The target was a DUF2442 domain-containing protein, or possibly one domain of it.

Target sequence: MNTLAIKFDDHAVDVSFTKTSLHFVLADGREISAPLEWFPRLRDATDDERKNWRFIGNGLGVHWSKIDEDVSVKALMKGTD

Starting nanobody (VHH): QVQLQESGGGLVQAGGSLRLSCAASGRTDDTYIMGWFRKAPGKEREFVAAINWIIDSTYYADSVKGRFAFSRDNAKNTVYLQMNSLKPEDTAVYYCVASRGFSFSGFREGDNNYWGQGTQVTVSS

Predicted complex (target, then binder):
Amino acid sequence: MNTLAIKFDDHAVDVSFTKTSLHFVLADGREISAPLEWFPRLRDATDDERKNWRFIGNGLGVHWSKIDEDVSVKALMKGTD
Amino acid sequence: QVQLQESGGGLVQAGGSLRLSCAASGRTDDTYIMGWFRKAPGKEREFVAAINWIIDSTYYADSVKGRFAFSRDNAKNTVYLQMNSLKPEDTAVYYCVASRGFSFSGFREGDNNYWGQGTQVTVSS
């Protein structure tokens, strides 16, 4: 009997911004939006600062070098504190 | 609640080494960043080192880079700070800190952090 296996992959493959949100696309096709209010450095950053990012942990996190900020994508999926 | 217990502090001569340990207990399943701060007399509390469990990223203050090394034992929920080439300026109470947040700036700025009671490190000249 063949069973469909759902493969979750929490690695981000894209990062973008709306006016109010930080947005991630994950390798398994899920998308996460989080309020920019949760990330004061990103909320207050210029477009140049926001676009200057790289993946860390093979996409489990993102680093913005100009504002020295890291965001953990997997931690976001568990919710805010 | 997360409880943090530091150990390994003490008196050491300049140039010497110490290893600090911090054991975490309680609800540790959502503490994604752990690290160390220190407070010296007459100075503000300062960041020393941290690790993010999820992305395996390690951070160091400039004043300790190359001299201090962070490591962990996932099985014991314990982090270590190996302090080498110690200087009198490293004299401080060292606090283990843990955060439930998902950003490094949140950890560094102290929001939602859990703190240990501290362990004294004294470096004599």
């Amino acid at each position: 009997m063949n069973t469909l296996a759902i493969k979750f992959d929490d690695h981000a493959v894209d990062v973008s911004f709306t006016k109010t949100s930080l947005h991630f696309v994950l390798a398994d096709g899920r998308e996460i939006s989080a309020p920019l209010e949760w990330f004061p450095r990103l909320r207050d950053a210029t477009d140049d600062e926001r676009k200057n990012w790289r993946f860390i942990g093979n996409g489990l996190g993102v680093h913005w070098s100009k504002i020295d900020e890291d965001v953990s994508v997997k931690a976001l999926m568990k919710g805010t504190d | 609640q997360v409880q943090l217990q530091e150990s390994g502090g003490g008196l050491v001569q300049a140039g010497g080494s110490l290893r600090l340990s911090c054991a975490a207990s309680g609800r540790t399943d959502d503490t994604y960043i752990m690290g160390w701060f220190r407070k010296a007399p007459g100075k503000e509390r300062e960041f020393v080192a941290a690790i993010n469990w999820i992305i395996d990223s390690t951070y160091y203050a400039d004043s300790v880079k190359g001299r201090f090394a962070f490591s962990r034992d996932n099985a014991k929920n314990t982090v270590y700070l190996q302090m080498n080439s110690l200087k009198p300026e490293d004299t401080a109470v060292y606090y283990c800190v843990a955060s439930r947040g998902f950003s490094f700036s949140g950890f560094r700025e102290g929001d939602n952090n859990y703190w240990g009671q501290g362990t004294q490190v004294t470096v004599s000249s």

Numbering runs sequentially along each chain, without an antibody scheme. The target's site combined a hydrophobic patch (W38, F39, A75, L76) with a strand carrying acidic D68, E69 and D70, flanked by basic R41, K74 and K78. The nanobody's CDR3 paired with that strand through backbone hydrogen bonds, while CDR1 lay against the target's A75 and K78, and CDR2 reached its I56 and L60. All structures and binding outcomes were computed rather than measured.

Round 1 combined S105Q and D111R in CDR3, and the predicted consequence for complex formation was a large gain. The longer glutamine kept the backbone hydrogen bond to target E69, packed against that residue, and added hydrogen bonds to the target's R41 and D68 backbone. Binder D111 had lacked a steady partner, whereas arginine reached the backbone of target W38. Binder S103 also gained a hydrogen bond to target E69. This network probably outweighed the loss of the salt bridge between binder E109 and target R41. Both edits were carried forward.

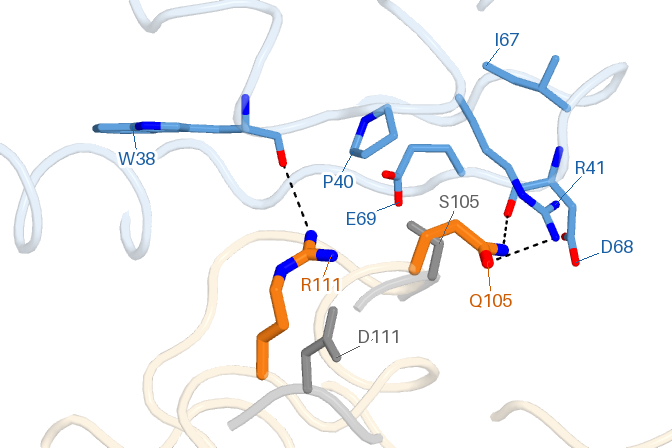
S105Q and D111R near target W38, R41, D68 and E69, with old side chains gray, new ones orange and target residues blue. In every panel, a dashed line is a polar contact in that particular model; the text goes by what most predictions agree on, which may be fewer bonds.

In round 2 the binder was altered by Y32W in CDR1 and F102W in CDR3, and its modelled grip loosened. W102 retained the phenylalanine's hydrophobic partners and added target G79. W32, however, left the target's A75 and K78 for D70, V71 and S72, and binder I54 and I55 lost packing. The bulkier rings may have displaced CDR2, though neither edit was tested alone.

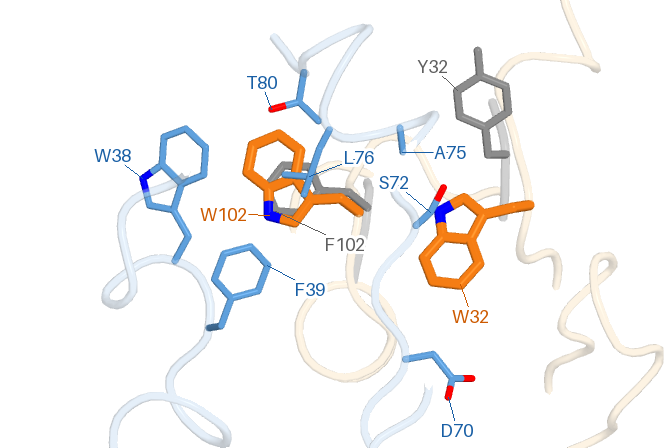
Y32W and F102W with target W38, F39, D70, S72 and A75.

With R100S in CDR3, in round 3, the binder was expected to bind more loosely than the best design so far. Arginine had only grazed target A75, and serine made a backbone hydrogen bond to target T80. These contacts did not explain the loss.

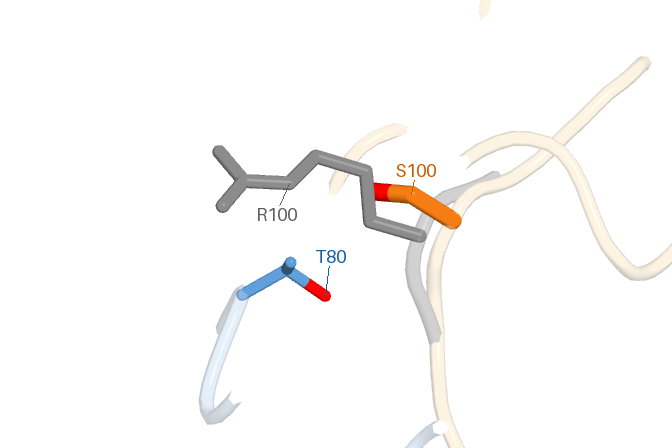
R100S beside target T80.

The round 4 variant, Y32V in CDR1 with S103T in CDR3, was predicted to bind far worse. The complex could not be modelled reliably, leaving only the old contacts as clues. Binder Y32 had rested on target A75 and K78, which valine may have been too short to reach. Binder S103 had fitted against target F39 while hydrogen bonding to E69, perhaps with no room for threonine's extra methyl group.

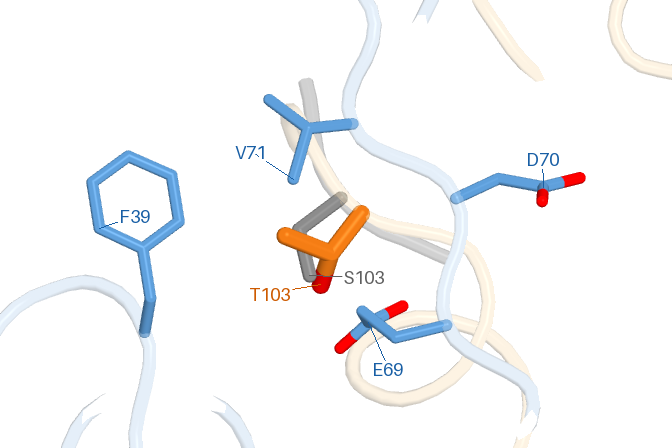
S103T among target F39, E69, D70 and V71.

In round 5, the computed call for S57D in CDR2 and S103W in CDR3 was a large loss. No trustworthy placement emerged. Binder S57 had sat near target I56 and D70, so an aspartate there could have been repelled by D70. Tryptophan would have removed the serine hydroxyl at binder position 103 and might have crowded target F39.

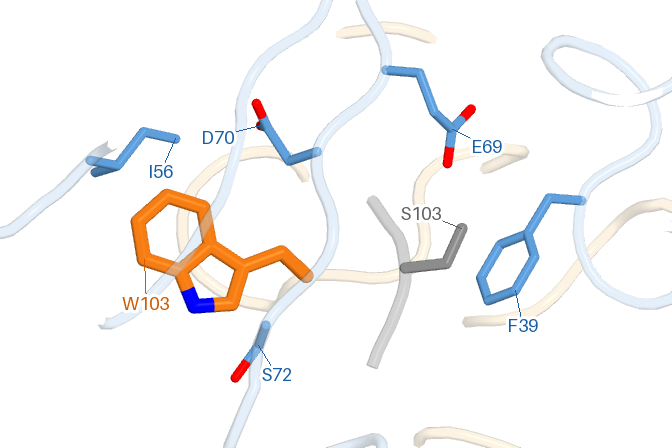
S103W with target F39, I56, E69, D70 and S72.

Calculations in round 6 indicated that D30Q in CDR1 with G101P in CDR3 strongly disfavored complex formation. Binder D30 and G101 had merely brushed target K78 and A75, respectively, and the variant's position on the target was uncertain. Removing a negative charge near lysine or stiffening the loop could have mattered, but such light contacts gave no clear explanation.

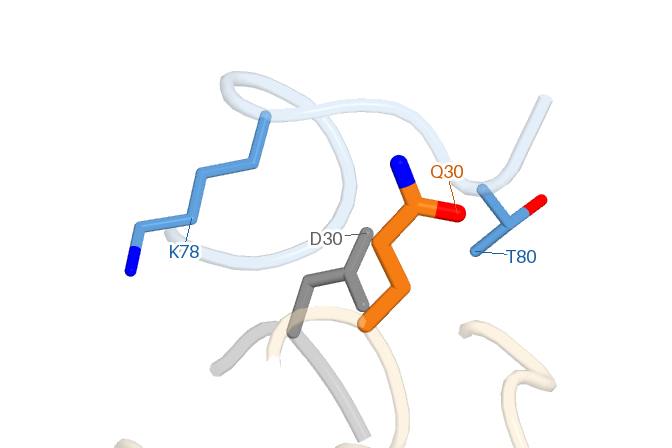
D30Q near target K78 and T80.

Round 7 introduced F102H in CDR3, and the predicted consequence was a large loss. Phenylalanine had nestled among target W38, F39, A75 and L76 while its backbone paired with S72. With histidine, no dependable complex was found. Because the edit stood alone, it suggested that this patch suited a nonpolar ring much better than a smaller, polar one, which is costly to remove from water.

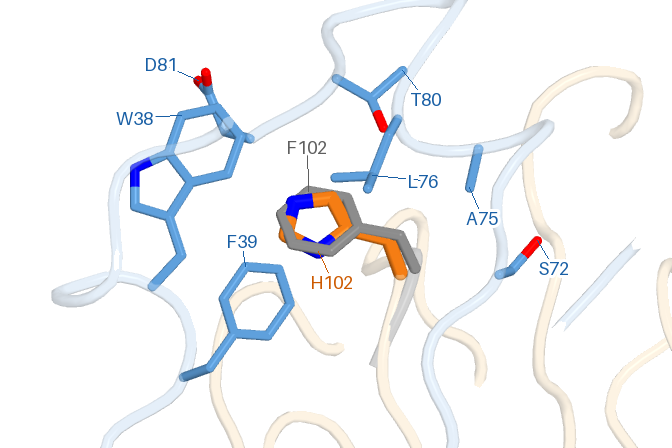
F102H with target W38, F39, S72, A75 and L76.

In round 8 the binder received S57R in CDR2 and F104Y in CDR3, and its modelled grip tightened. Where serine had hardly reached the target, arginine formed a salt bridge with target D70, despite lying near the like charge of target R54. Tyrosine preserved the backbone hydrogen bonds to target E69 and D70 and added packing on D70. Either edit could have helped by engaging the acidic strand, and both were kept.

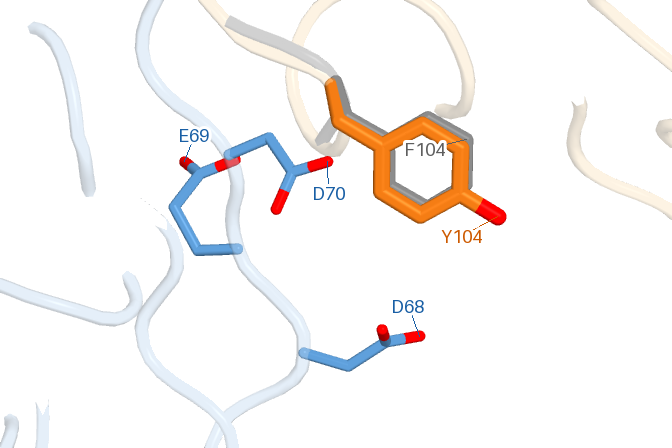
F104Y alongside target D68, E69 and D70.

Once Y32I in CDR1 and Y104L in CDR3 were introduced in round 9, the binder was expected to bind far more loosely. It could not be placed with confidence. Binder Y32 had covered target A75 and K78, and binder Y104 had lain against target D70. Branched aliphatic side chains may have been poor substitutes for flat rings with polar tips, at either position or both.

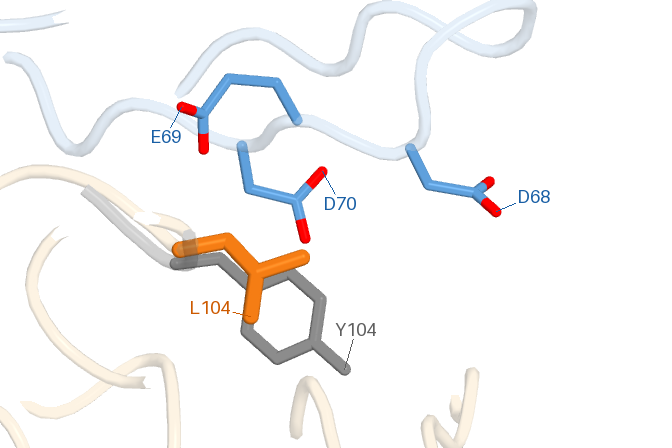
Y104L alongside target D68, E69 and D70.

The Q105Y variant of round 10 was predicted to bind far worse. In this CDR3 position, tyrosine still packed against target R41 and kept the backbone hydrogen bond to E69, but lost glutamine's bond to the D68 backbone and its packing on E69. Binder S103 also lost its hydrogen bond to target E69. A rigid ring apparently could not replace a flexible amide in this polar network.

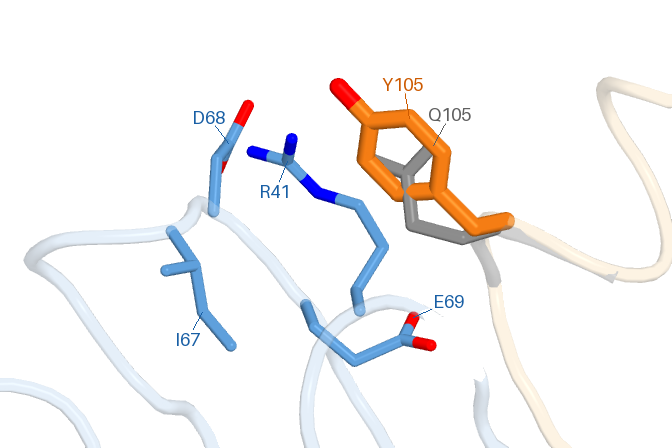
Q105Y with target R41, I67, D68 and E69.

In round 11, the computed call for I55L in CDR2 was a gain. Leucine kept isoleucine's contacts with target I56 and L60 and also reached S72. Nearby, binder R57 gained packing on target I56 and D70, although binder I54 lost contact with target A75. Moving the side-chain branch outward by one carbon probably improved the fit while preserving hydrophobic character. The edit joined the best design so far.

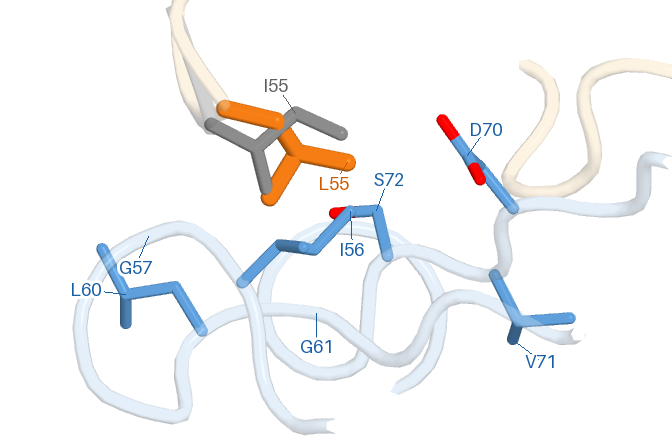
I55L with target I56, L60, D70 and S72.

Calculations in round 12 indicated that Y59W in CDR2 with Q105E in CDR3 disfavored complex formation. Tryptophan still touched target D70 but lacked tyrosine's hydrogen bond to it. Glutamate bonded to the target's R41 backbone instead of the D68 backbone, and brought a negative charge close to E69. Binder S103 and R111 lost their hydrogen bonds to the target as well. Both repulsion and the missing bonds plausibly contributed.

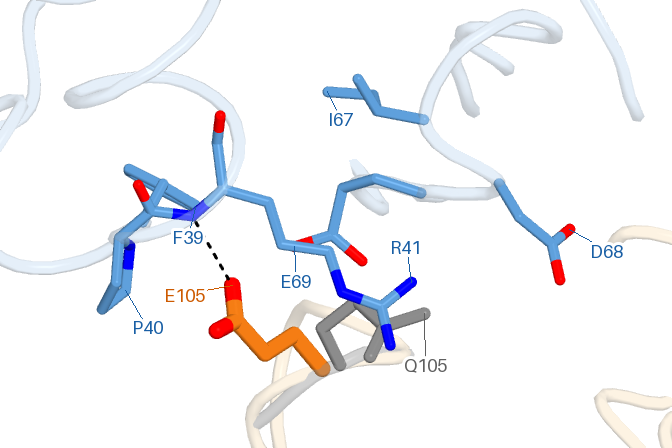
Q105E with target P40, R41, D68 and E69.

Round 13 paired S99G with R100S in CDR3, and the predicted consequence was a gain. Binder position 99 had no steady contact before or after, and position 100 merely traded a glancing contact with target T80 and D81 for one with A75. Elsewhere, binder Y32 gained packing on target K74 and binder R57 a hydrogen bond to target H63, while R57 lost its packing on target D70 and binder D30 its salt bridge with target K78. Since R100S alone had hurt an earlier design, the glycine or the intervening edits may have let the loop settle differently. Both edits were carried forward.

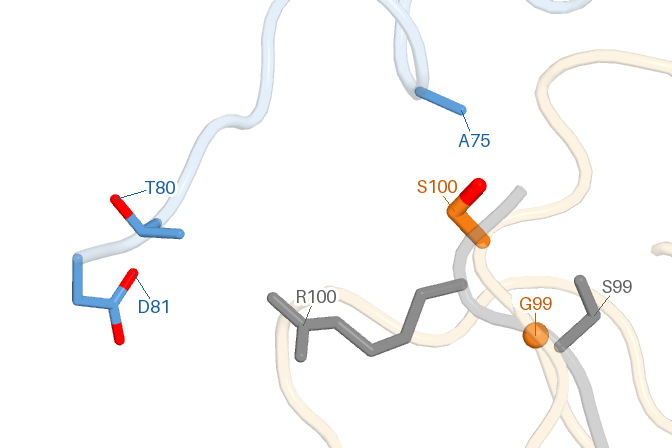
S99G and R100S near target A75, T80 and D81.

In round 14 the binder was altered by R27Y in CDR1, and its modelled grip stayed about as it was. Neither side chain made steady contact with the target, which probably explained why exchanging a charge for a ring mattered so little. The edit was not kept.

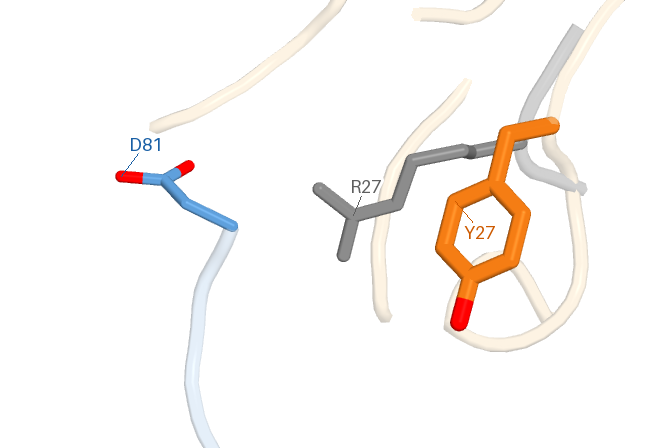
R27Y with target D81.

With G101N and Y104F in CDR3, in round 15, the binder was expected to bind more loosely. Glycine had only skimmed target S72 and A75, whereas asparagine hydrogen bonded to target D81. Phenylalanine kept the strand pairing but lost tyrosine's packing on target D68. Despite some new contacts elsewhere, binder Y32 came away from target K74 and K78, and binder R111 lost its bond to target W38. The added contacts may have come at the expense of more useful ones.

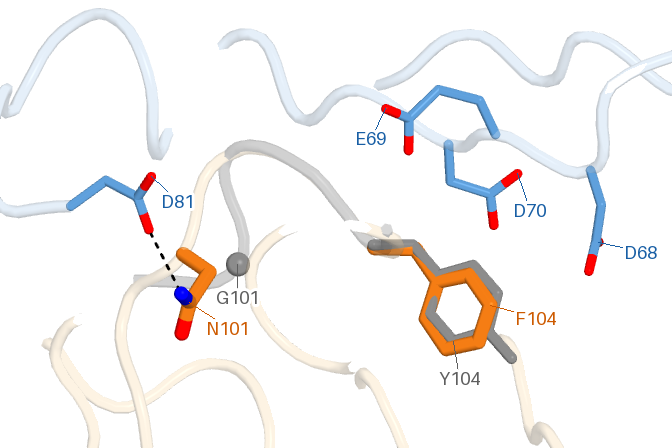
G101N and Y104F with target D68, E69, D70 and D81.

The round 16 variant, Y104I with Q105S in CDR3, was predicted to bind far worse. Both positions kept their own backbone hydrogen bonds, but isoleucine packed on target E69 and D70 rather than D68 and D70. Serine bonded to target E69 but lacked glutamine's bonds to R41 and the D68 backbone. Binder R57 also lost its contacts with target I56 and H63. Backbone pairing was apparently not enough without side chains of suitable reach.

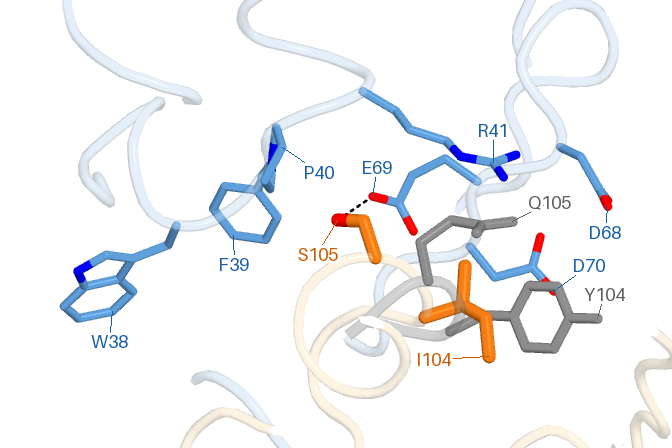
Y104I and Q105S with target R41, D68, E69 and D70.

In round 17, the computed call for R27Y in CDR1 with G101P in CDR3 was essentially no change. Binder position 27 still had no steady partner, and proline skimmed target S72 and A75 as glycine had. Binder S103 gained packing on target V71, while binder Y32, Q105 and R111 each gave up some contact. Proline was thus tolerated here, which cast suspicion on D30Q in round 6, although the surrounding design had since changed. Neither edit was kept.

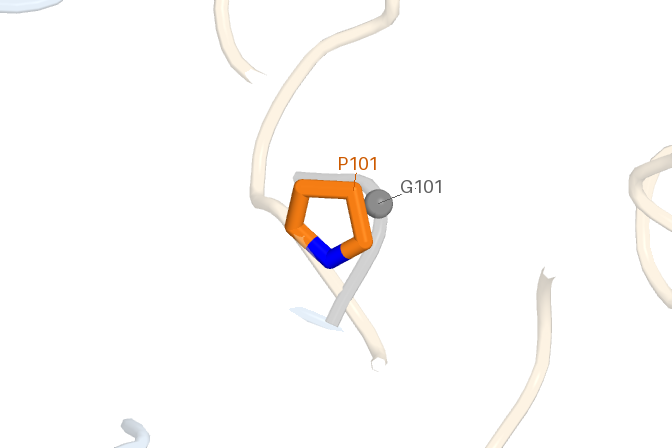
G101P, with no target residue close enough to be drawn.

The best design overall came from round 13 and carried I55L, S57R, S99G, R100S, F104Y, S105Q and D111R. It was predicted to bind far better than the starting nanobody, with a confidently modelled interface.

Final sequence: QVQLQESGGGLVQAGGSLRLSCAASGRTDDTYIMGWFRKAPGKEREFVAAINWILDRTYYADSVKGRFAFSRDNAKNTVYLQMNSLKPEDTAVYYCVAGSGFSYQGFREGRNNYWGQGTQVTVSS

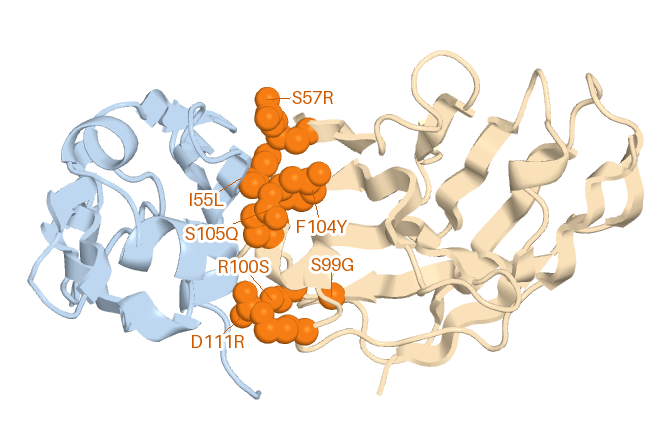
The whole final complex, with the target pale blue, the binder pale orange and side chains that differ from the start as orange spheres.

The predictions favored a binder whose CDR3 paired with the target's acidic strand and filled the neighboring hydrophobic patch. That meant a nonpolar phenylalanine at binder position 102, a small serine at 103, tyrosine at 104 against target D68 and D70, and glutamine at 105 to bridge target R41 and the D68 backbone, supported by binder R111 reaching target W38. In CDR2 they favored leucine at 55 against target I56 and L60, with binder R57 and Y59 offering a positive charge and a hydrogen bond to target D70. In CDR1 they favored keeping Y32 against the target's K74, A75 and K78.

The clearest things to avoid, each tested alone, were histidine at binder position 102 and tyrosine at 105. The predictions also disfavored designs that replaced Y32, enlarged S103, made position 104 aliphatic, or put acidic residues at 57 or 105 beside the acidic strand, though those lessons rested on paired edits and were less certain.